Interviewer: The target is a PRC-barrel domain protein from Thermincola: MEKLRKGRELIGLSVVELNSGKNLGEVKDILYSPIENKVMAFLIADNGWFWGAKVLPYEEALYIGRDMVMVSDAGKIHNTKYHSDYNKMYQDRIDIRGCQLISGAGEIMGTIQDIIINPAGRITGYELSNGVIDDILKGRKVLAVPDNMVISDDVVIVTAGTNVKNSI

The starting nanobody, numbered sequentially along its chain, is: EVQLVESGGGLVQPGGSLRLSCAASDYTSGIAFNGWYRQAPGKGREFVAAILEDGNTYYADSVKGRFTISRDNSKNTVYLQMNSLRAEDTAVYYCAALRDTRSAPFYWGQGTQVTVSS

Structure prediction before any mutation:
């Protein structure tokens, strides 16, 4: 059975260097693509425009556990200030958490609260909220990765073929 | 707290073999990683081999094909099988463990001497 986890469960994980045993910091956030349906990198630090951000590409993690991430050496963590590919990834990041989800017919389907990912870093779905009272009474729902998604400002529009089920 | 005790070191001729053992305390549940490191005289500690919670193994380039790390969870013991030993493998070998926790503490054994000499 494939272990799924919410993106927020990765925040706060300790980052440990295999080669030295040193703690290199902690995961501050995840950088993901709702277009490519995958987690791109862990954000380790965001020190502003002067010092840049530090990212660990998802594929460079040797182990992603409940409370820690292991990497072979600190050289796998890249500063976006000095690496144009990772700078573009960071600057062009798309974050749909907090966006309102709307059907092609204009029906409000809820608010995207988080992403659901598998161990390989593939996004398999999105956690939805329909307000505090509904979430308490009925639980949150999961939208499977839709066939088509249009992202504009605070709104995500999906078309036919979308599947929503209760999150358990 | 995890306690680690290494054994199996000794004097061996070049081309010979040794098997190191690392026994862990019964409090080792939640271990993300078990590993071996070594330190030759006058040098820094270097990575040798690791086995992760999911069973994946990793080796330093200098030992690939010669050394094999394994784990027996029923005995809370990690092994390092060292074959085709060379003089440059002479070092104190340390067992290490890392818990899958937010503090991610690294635990070290006291070390066992391996000497490869004719």
């Amino acid at each position: 059975m494939e272990k799924l986890r919410k993106g927020r469960e990765l925040i706060g994980l300790s980052v440990v260097e295999l080669n030295s045993g040193k703690n290199l910091g902690e995961v501050k956030d995840i950088l993901y693509s709702p277009i490519e349906n995958k987690v791109m990198a862990f954000l380790i630090a965001d020190n502003g425009w002067f010092w840049g951000a530090k990212v660990l590409p998802y594929e460079e993690a040797l182990y992603i556990g409940r409370d820690m991430v292991m990497v072979s050496d600190a050289g796998k963590i890249h500063n976006t200030k000095y690496h144009s590919d990772y700078n573009k990834m960071y600057q062009d990041r798309i974050d749909i958490r907090g966006c309102q989800l709307i059907s092609g017919a204009g029906e409000i389907m809820g608010t995207i609260q988080d992403i659901i990912i598998n161990p390989a870093g593939r996004i398999t779905g999105y956690e939805l909220s329909n307000g505090v009272i509904d979430d308490i009474l009925k639980g949150r729902k999961v939208l499977a990765v839709p066939d088509n998604m249009v992202i504009s400002d605070d709104v995500v529009i999906v078309t036919a073929g979308t599947n929503v089920k209760n999150s358990i | 707290e995890v306690q680690l005790v290494e054994s199996g070191g000794g004097l061996v001729q070049p081309g010979g073999s040794l098997r190191l053992s690392c026994a862990a305390s019964d409090y080792t549940s939640g271990i993300a990683f078990n590993g071996w490191y070594r330190q030759a005289p006058g040098k820094g500690r270097e990575f040798v081999a690791a086995i992760l919670e999911d069973g994946n193994t990793y080796y330093a380039d200098s030992v690939k094909g010669r050394f094999t790390i394994s784990r027996d969870n029923s005995k809370n013991t990690v092994y390092l099988q060292m074959n085709s030993l060379r003089a440059e493998d002479t070092a104190v070998y340390y067992c290490a463990a890392l818990r899958d926790t937010r503090s991610a503490p690294f635990y070290w054994g006291q070390g066992t001497q391996v000497t490869v000499s004719s």

Designer: Every structure and binding outcome here is predicted from modelled complexes, not measured.

Interviewer: The first mutation is Pro105 to Thr, in the binder's CDR3. What happens?

Designer: The starting design has no reliable pose, so the proline's contacts are unknown. By the model, this mutant is more likely to bind, and it becomes the incumbent, the design to beat. Thr105 makes no lasting contact with the target, so removing the rigid proline may help by freeing the loop.

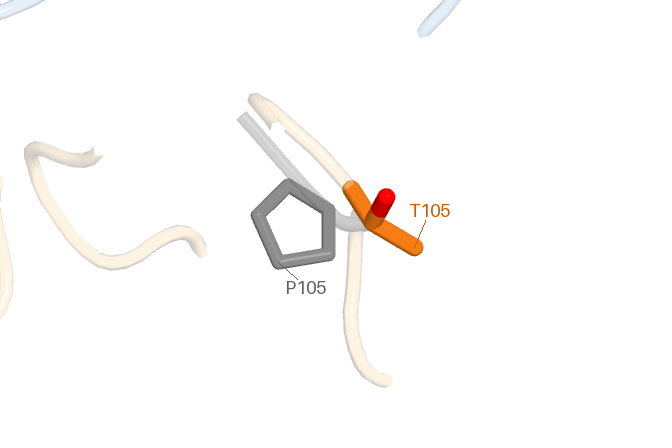
Binder Pro105 to Thr, with the old side chain gray and the new orange; target residues, blue in close-ups, are too distant to appear. These views use one predicted model apiece and draw its polar contacts as dashes; only those that persist from model to model count as bonds in the text.

Interviewer: Next door, Phe106 rests against target Val16 and Gly21. What about Phe106 to Trp?

Designer: Predicted binding is about as likely, so the incumbent stays. Tryptophan hydrogen-bonds to the backbone of target Gly21 but leaves Val16, perhaps an even trade.

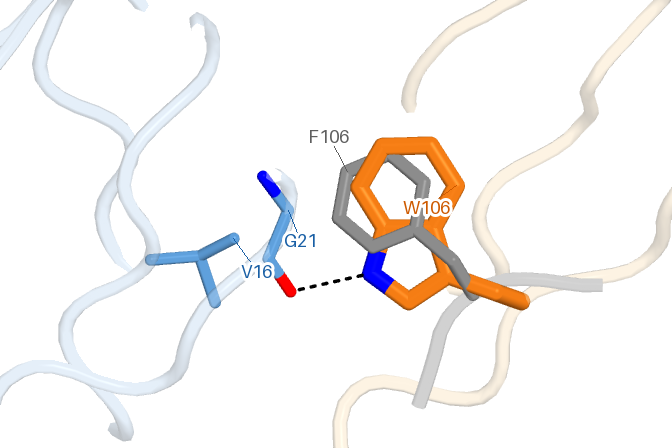
Binder Phe106 to Trp, with target Val16 and Gly21.

Interviewer: Ala104 in CDR3 grazes target Ser14, Val16, Gly21 and Asn23. How does Ala104 to Leu fare?

Designer: It is less likely to bind, by the model, and is dropped. The binder has no dependable placement, possibly because leucine needs more room than this spot offers.

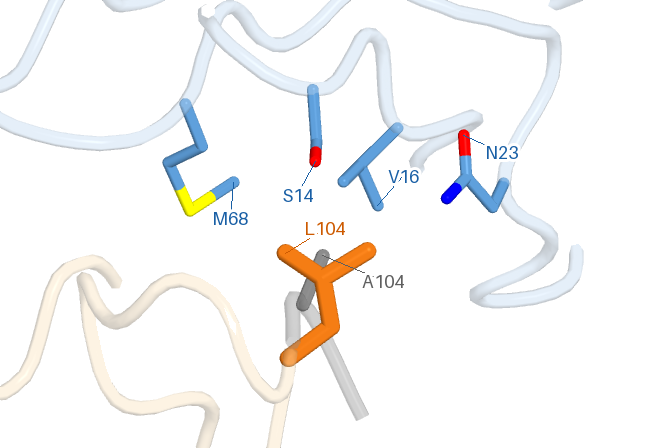
Binder Ala104 to Leu, with target Ser14, Val16, Asn23 and Met68.

Interviewer: And Gly30 to Asn, at a CDR1 position with no stable target contact?

Designer: The model finds binding about equally likely, so glycine stays. Asparagine finds no steady partner either.

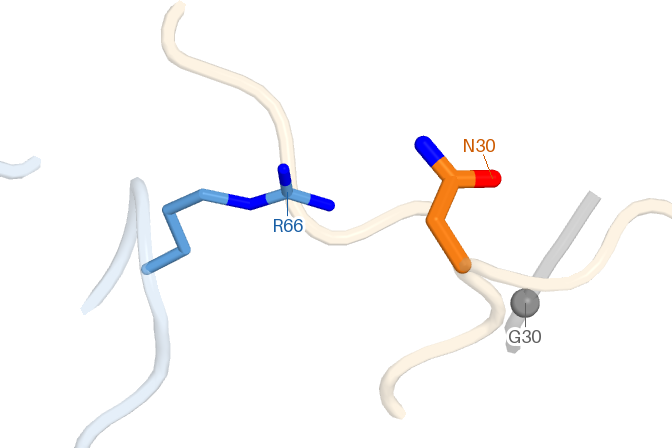
Binder Gly30 to Asn, with target Arg66.

Interviewer: In CDR3, Thr101 only brushes target Asp67 and Met68. What does Thr101 to Pro do?

Designer: It makes binding far less likely in the model, and no clear pose emerges. Proline restricts the backbone and removes its amide hydrogen, which may distort the loop.

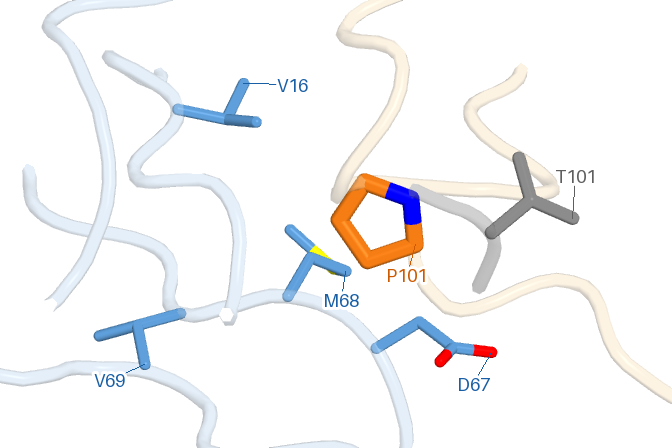
Binder Thr101 to Pro, overlaid on the earlier pose, with target Val16, Asp67, Met68 and Val69.

Interviewer: What about Thr101 to Ile, at that same light contact?

Designer: This mutant is also far less likely to bind, by the model, and has no settled pose. Isoleucine branches like threonine but is larger and lacks the hydroxyl, so the loop may need something small and polar. Threonine stays.

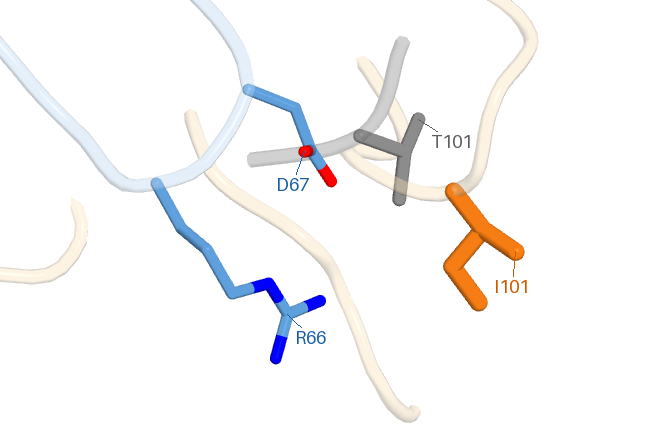
Binder Thr101 to Ile, with target Arg66 and Asp67.

Interviewer: Tyr58 in CDR2 lies against target Leu62. How does Tyr58 to His compare?

Designer: The predicted chance of binding hardly moves, and the incumbent stands. Histidine touches target Leu18 as well as Leu62, suggesting that either ring can cover these leucines.

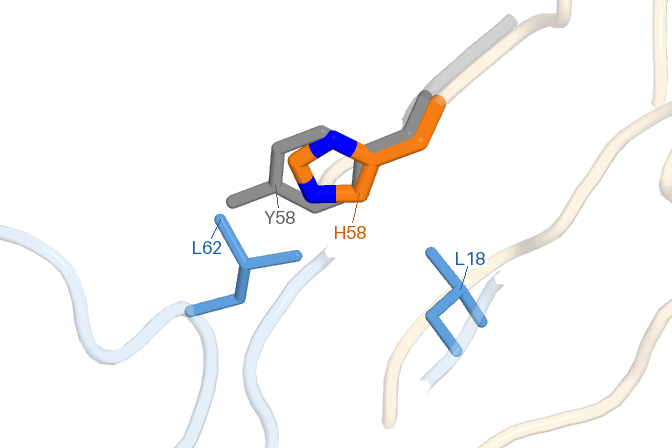
Binder Tyr58 to His, with target Leu18 and Leu62.

Interviewer: Now Leu52 to Phe in CDR2 comes together with Phe106 to Trp. The leucine touches target Leu62, and the old phenylalanine touches target Val16 and Gly21.

Designer: By the model, this mutant is far more likely to bind, and both mutations enter the incumbent. Phe52 spans target Leu62, Tyr63 and Met70, while Trp106 again bonds to the backbone of target Gly21. Binder Tyr58 gains target Leu18 and Ser72, and binder Leu98 gains target Met70. Meanwhile, binder Glu53 loses its hydrogen bond to target Tyr63, and binder Asp100 its packing against target Met68.

Since Trp106 alone makes little difference, the ring at 52 probably helps by covering more hydrophobic surface, though the two may cooperate.

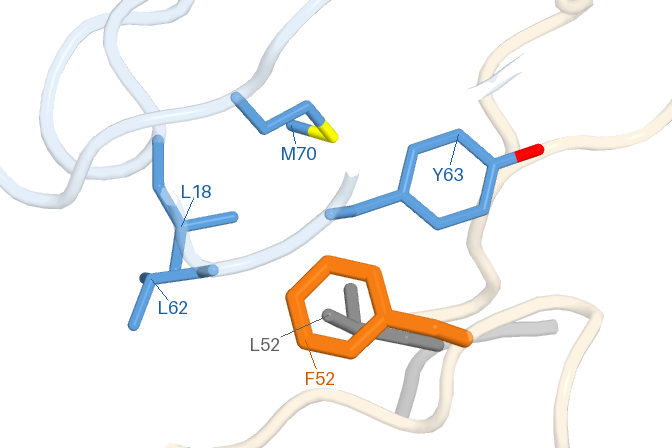
Binder Leu52 to Phe, with target Leu18, Leu62, Tyr63 and Met70.

Interviewer: Phe33 in CDR1 contacts target Leu18 and Met70. What follows from Phe33 to Gly?

Designer: Binding becomes more likely, by the model, making this the incumbent. Glycine has no steady contact, but binder Ala32 now meets target Met68, and binder Asp54 meets target Tyr63, which loses a hydrogen bond to binder Asp100. Removing the ring may let its neighbors settle closer.

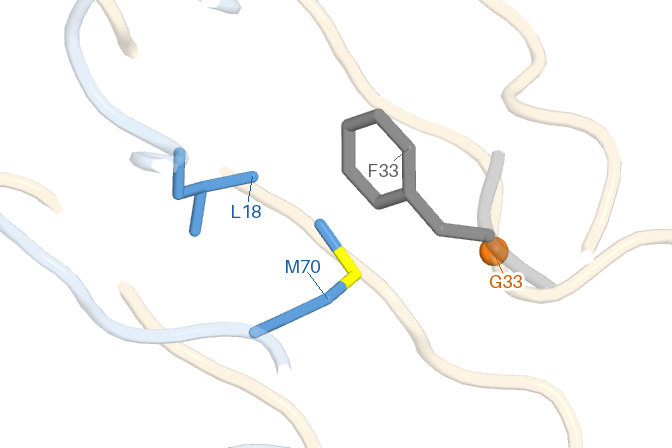
Binder Phe33 to Gly, with target Leu18 and Met70.

Interviewer: Binder Phe52 now covers target Leu18, Leu62, Tyr63 and Met70. What about Phe52 to Pro?

Designer: The model makes that far less likely to bind. Proline loses both target leucines, while binder Tyr58 loses target Ser72 and binder Leu98 loses target Met70. It seems too short to span the patch and may also bend CDR2.

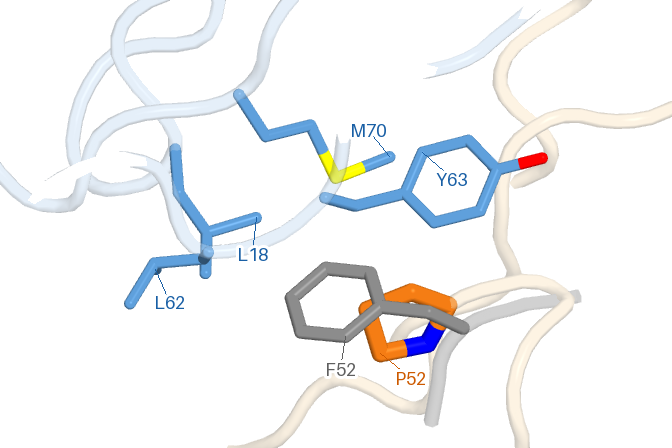
Binder Phe52 to Pro, with target Leu18, Leu62, Tyr63 and Met70.

Interviewer: Take Asp100 to Ile with Arg102 to Asn. What do those CDR3 residues touch beforehand?

Designer: Asp100 sits against target Gly65 and Arg66 and hydrogen-bonds to the backbone of target Arg66, Asp67 and Met68, despite Asp67's like charge. Arg102 forms a salt bridge with that aspartate, lies along target Gly12 and Leu13, and hydrogen-bonds to the Gly12 backbone and, through its own backbone, to target Ser14.

The double mutant is far less likely to bind, by the model, and lacks a reliable pose. Losing this polar network is a plausible cause, but neither mutation can be singled out.

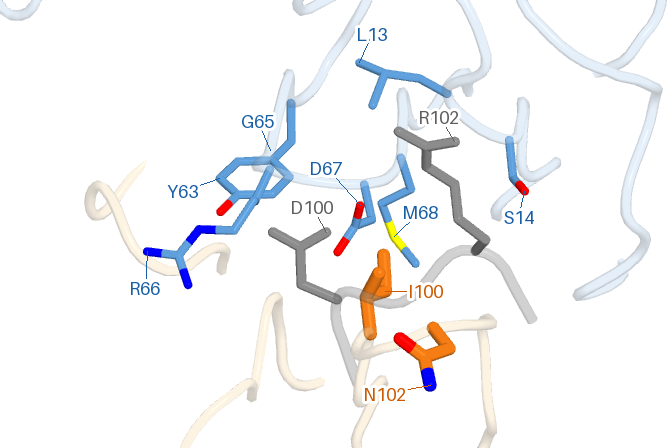
Binder Asp100 to Ile and Arg102 to Asn, overlaid on the earlier pose, with target Leu13, Ser14, Tyr63 and Gly65 through Met68.

Interviewer: Binder Thr101 still skims target Asp67 and Met68. How about Thr101 to His?

Designer: Binding is predicted to be less likely. Histidine skims the same residues, but binder Ala32 loses target Met68 and binder Arg102 loses target Leu13. Its bulk may shift the loop.

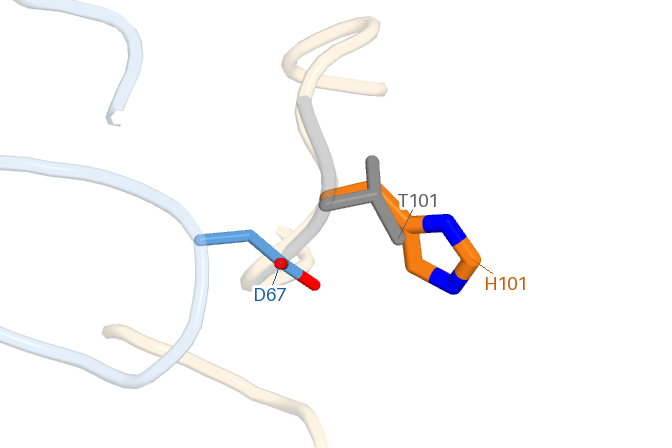
Binder Thr101 to His, with target Asp67.

Interviewer: Binder Gly30 still has no steady partner. What does Gly30 to Asn do in this incumbent?

Designer: It leaves the modelled likelihood of binding about the same and is not kept. Asparagine again fails to engage the target.

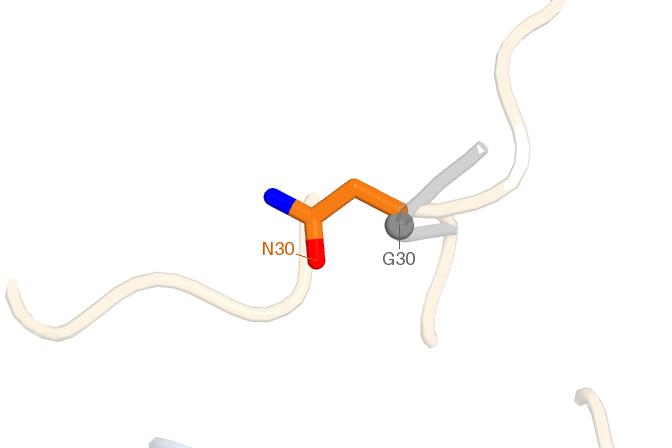
Binder Gly30 to Asn, with no target residue near enough to draw.

Interviewer: And Asp100 to Lys alone, where the binder holds the backbone of target Arg66 through Met68?

Designer: That mutant is far less likely to bind, by the model, with no convincing pose. A positive charge might seem suited to target Asp67, but lysine's side chain is long and cannot accept hydrogen bonds from backbone amides. Those bonds probably outweigh the charge repulsion.

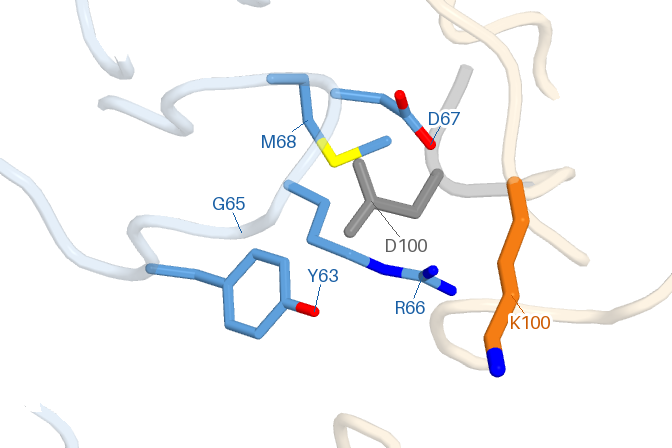
Binder Asp100 to Lys, with target Tyr63 and Gly65 through Met68.

Interviewer: What about binder Phe52 to Tyr, on the patch of target Leu18, Leu62, Tyr63 and Met70?

Designer: By the model, binding is far less likely. Tyrosine loses target Leu18, while target Tyr63 trades its contact with binder Asp54 for a hydrogen bond to binder Asp100. The hydroxyl may fit poorly in this greasy spot, though these modest shifts don't fully explain so large a drop.

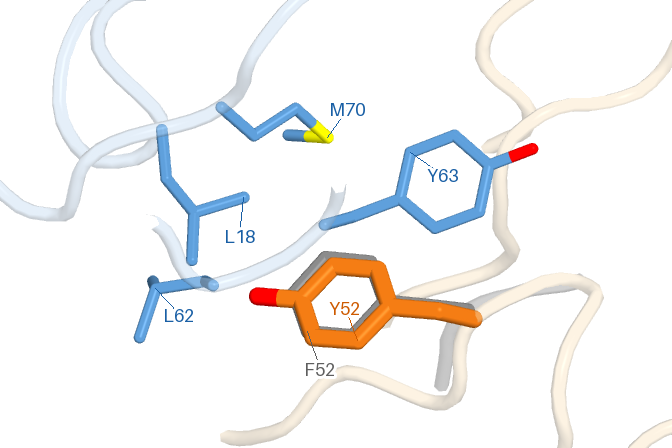
Binder Phe52 to Tyr, with target Leu18, Leu62, Tyr63 and Met70.

Interviewer: Consider binder Tyr58 to Phe with Asp100 to Gly. The tyrosine touches target Leu18, Leu62 and Ser72, and the aspartate holds the target's Gly65 to Met68 stretch.

Designer: Together they make binding far less likely in the model, which cannot place the binder with confidence. Losing the carboxylate fits the other Asp100 mutants, but Phe58 may contribute.

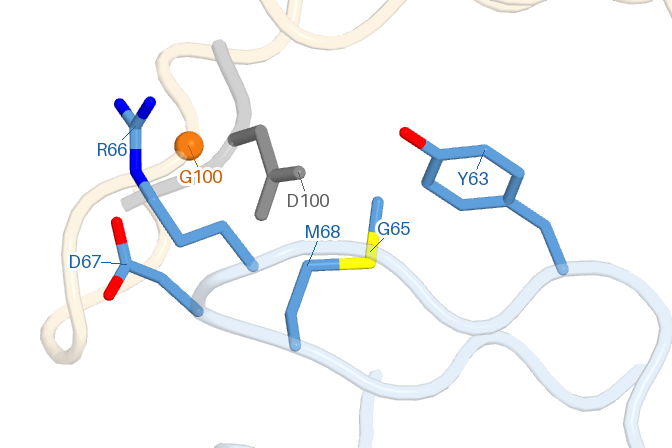
Binder Asp100 to Gly, with target Tyr63 and Gly65 through Met68.

Interviewer: How about binder Ala32 to Arg with Glu53 to Asn? Both old residues touch target Tyr63, and the alanine also meets target Met68.

Designer: The pair is predicted to be far less likely to bind, and its pose is uncertain. Arginine may crowd the interface, or the more positive charge may repel target Arg66; the two mutations' effects can't be separated.

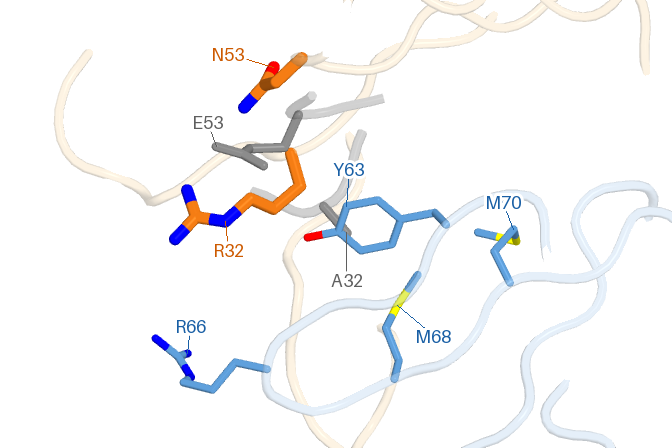
Binder Ala32 to Arg and Glu53 to Asn, with target Tyr63, Arg66, Met68 and Met70.

Interviewer: And Ala32 to Trp alone, where the binder meets target Tyr63 and Met68?

Designer: It is far less likely to bind, by the model. Tryptophan keeps both contacts and adds target Met70, while binder Asp100 gains packing against target Asp67 and binder Trp106 against target Val16. However, binder Leu98 loses target Met70, so the large ring may displace better packing.

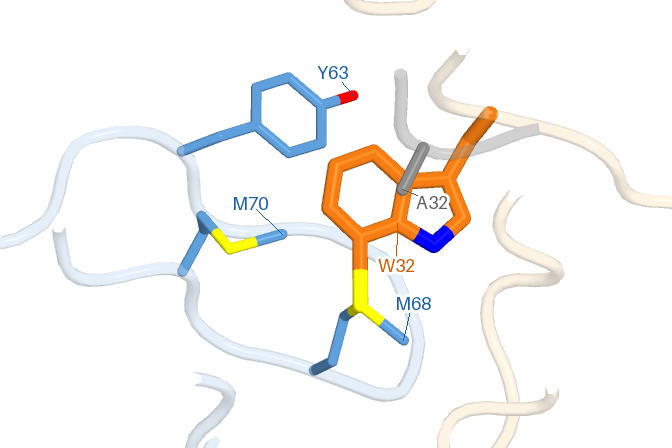
Binder Ala32 to Trp, with target Tyr63, Met68 and Met70.

Interviewer: Which design comes out best?

Designer: The one carrying Phe33 to Gly, Leu52 to Phe, Pro105 to Thr and Phe106 to Trp. By the model, it has a confident interface and is far more likely to bind than the start: EVQLVESGGGLVQPGGSLRLSCAASDYTSGIAGNGWYRQAPGKGREFVAAIFEDGNTYYADSVKGRFTISRDNSKNTVYLQMNSLRAEDTAVYYCAALRDTRSATWYWGQGTQVTVSS

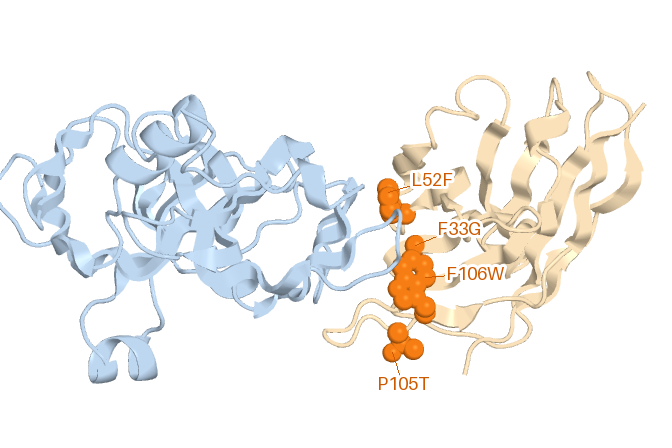
The final complex, with the target pale blue, the binder pale orange and side chains that differ from the start as orange spheres.

Interviewer: What does this target want from a binder?

Designer: The predictions favor hydrophobic cover for target Leu18, Leu62, Tyr63, Met68 and Met70, supplied by binder Phe52 with Tyr58, Leu98 and a small Ala32. They also favor polar groups that grip the target's backbone: binder Asp100 at target Arg66 through Met68, and binder Arg102, which also pairs with target Asp67. Binder Trp106 and framework Tyr37 add bonds to the backbone of target Gly21 and Leu18, respectively.

Around these contacts, the model prefers glycine at binder position 33, alanine at 104, and threonine at 101 and 105. It disfavors replacing Asp100, putting proline or tyrosine at 52, and adding bulk at 32, 101 or 104.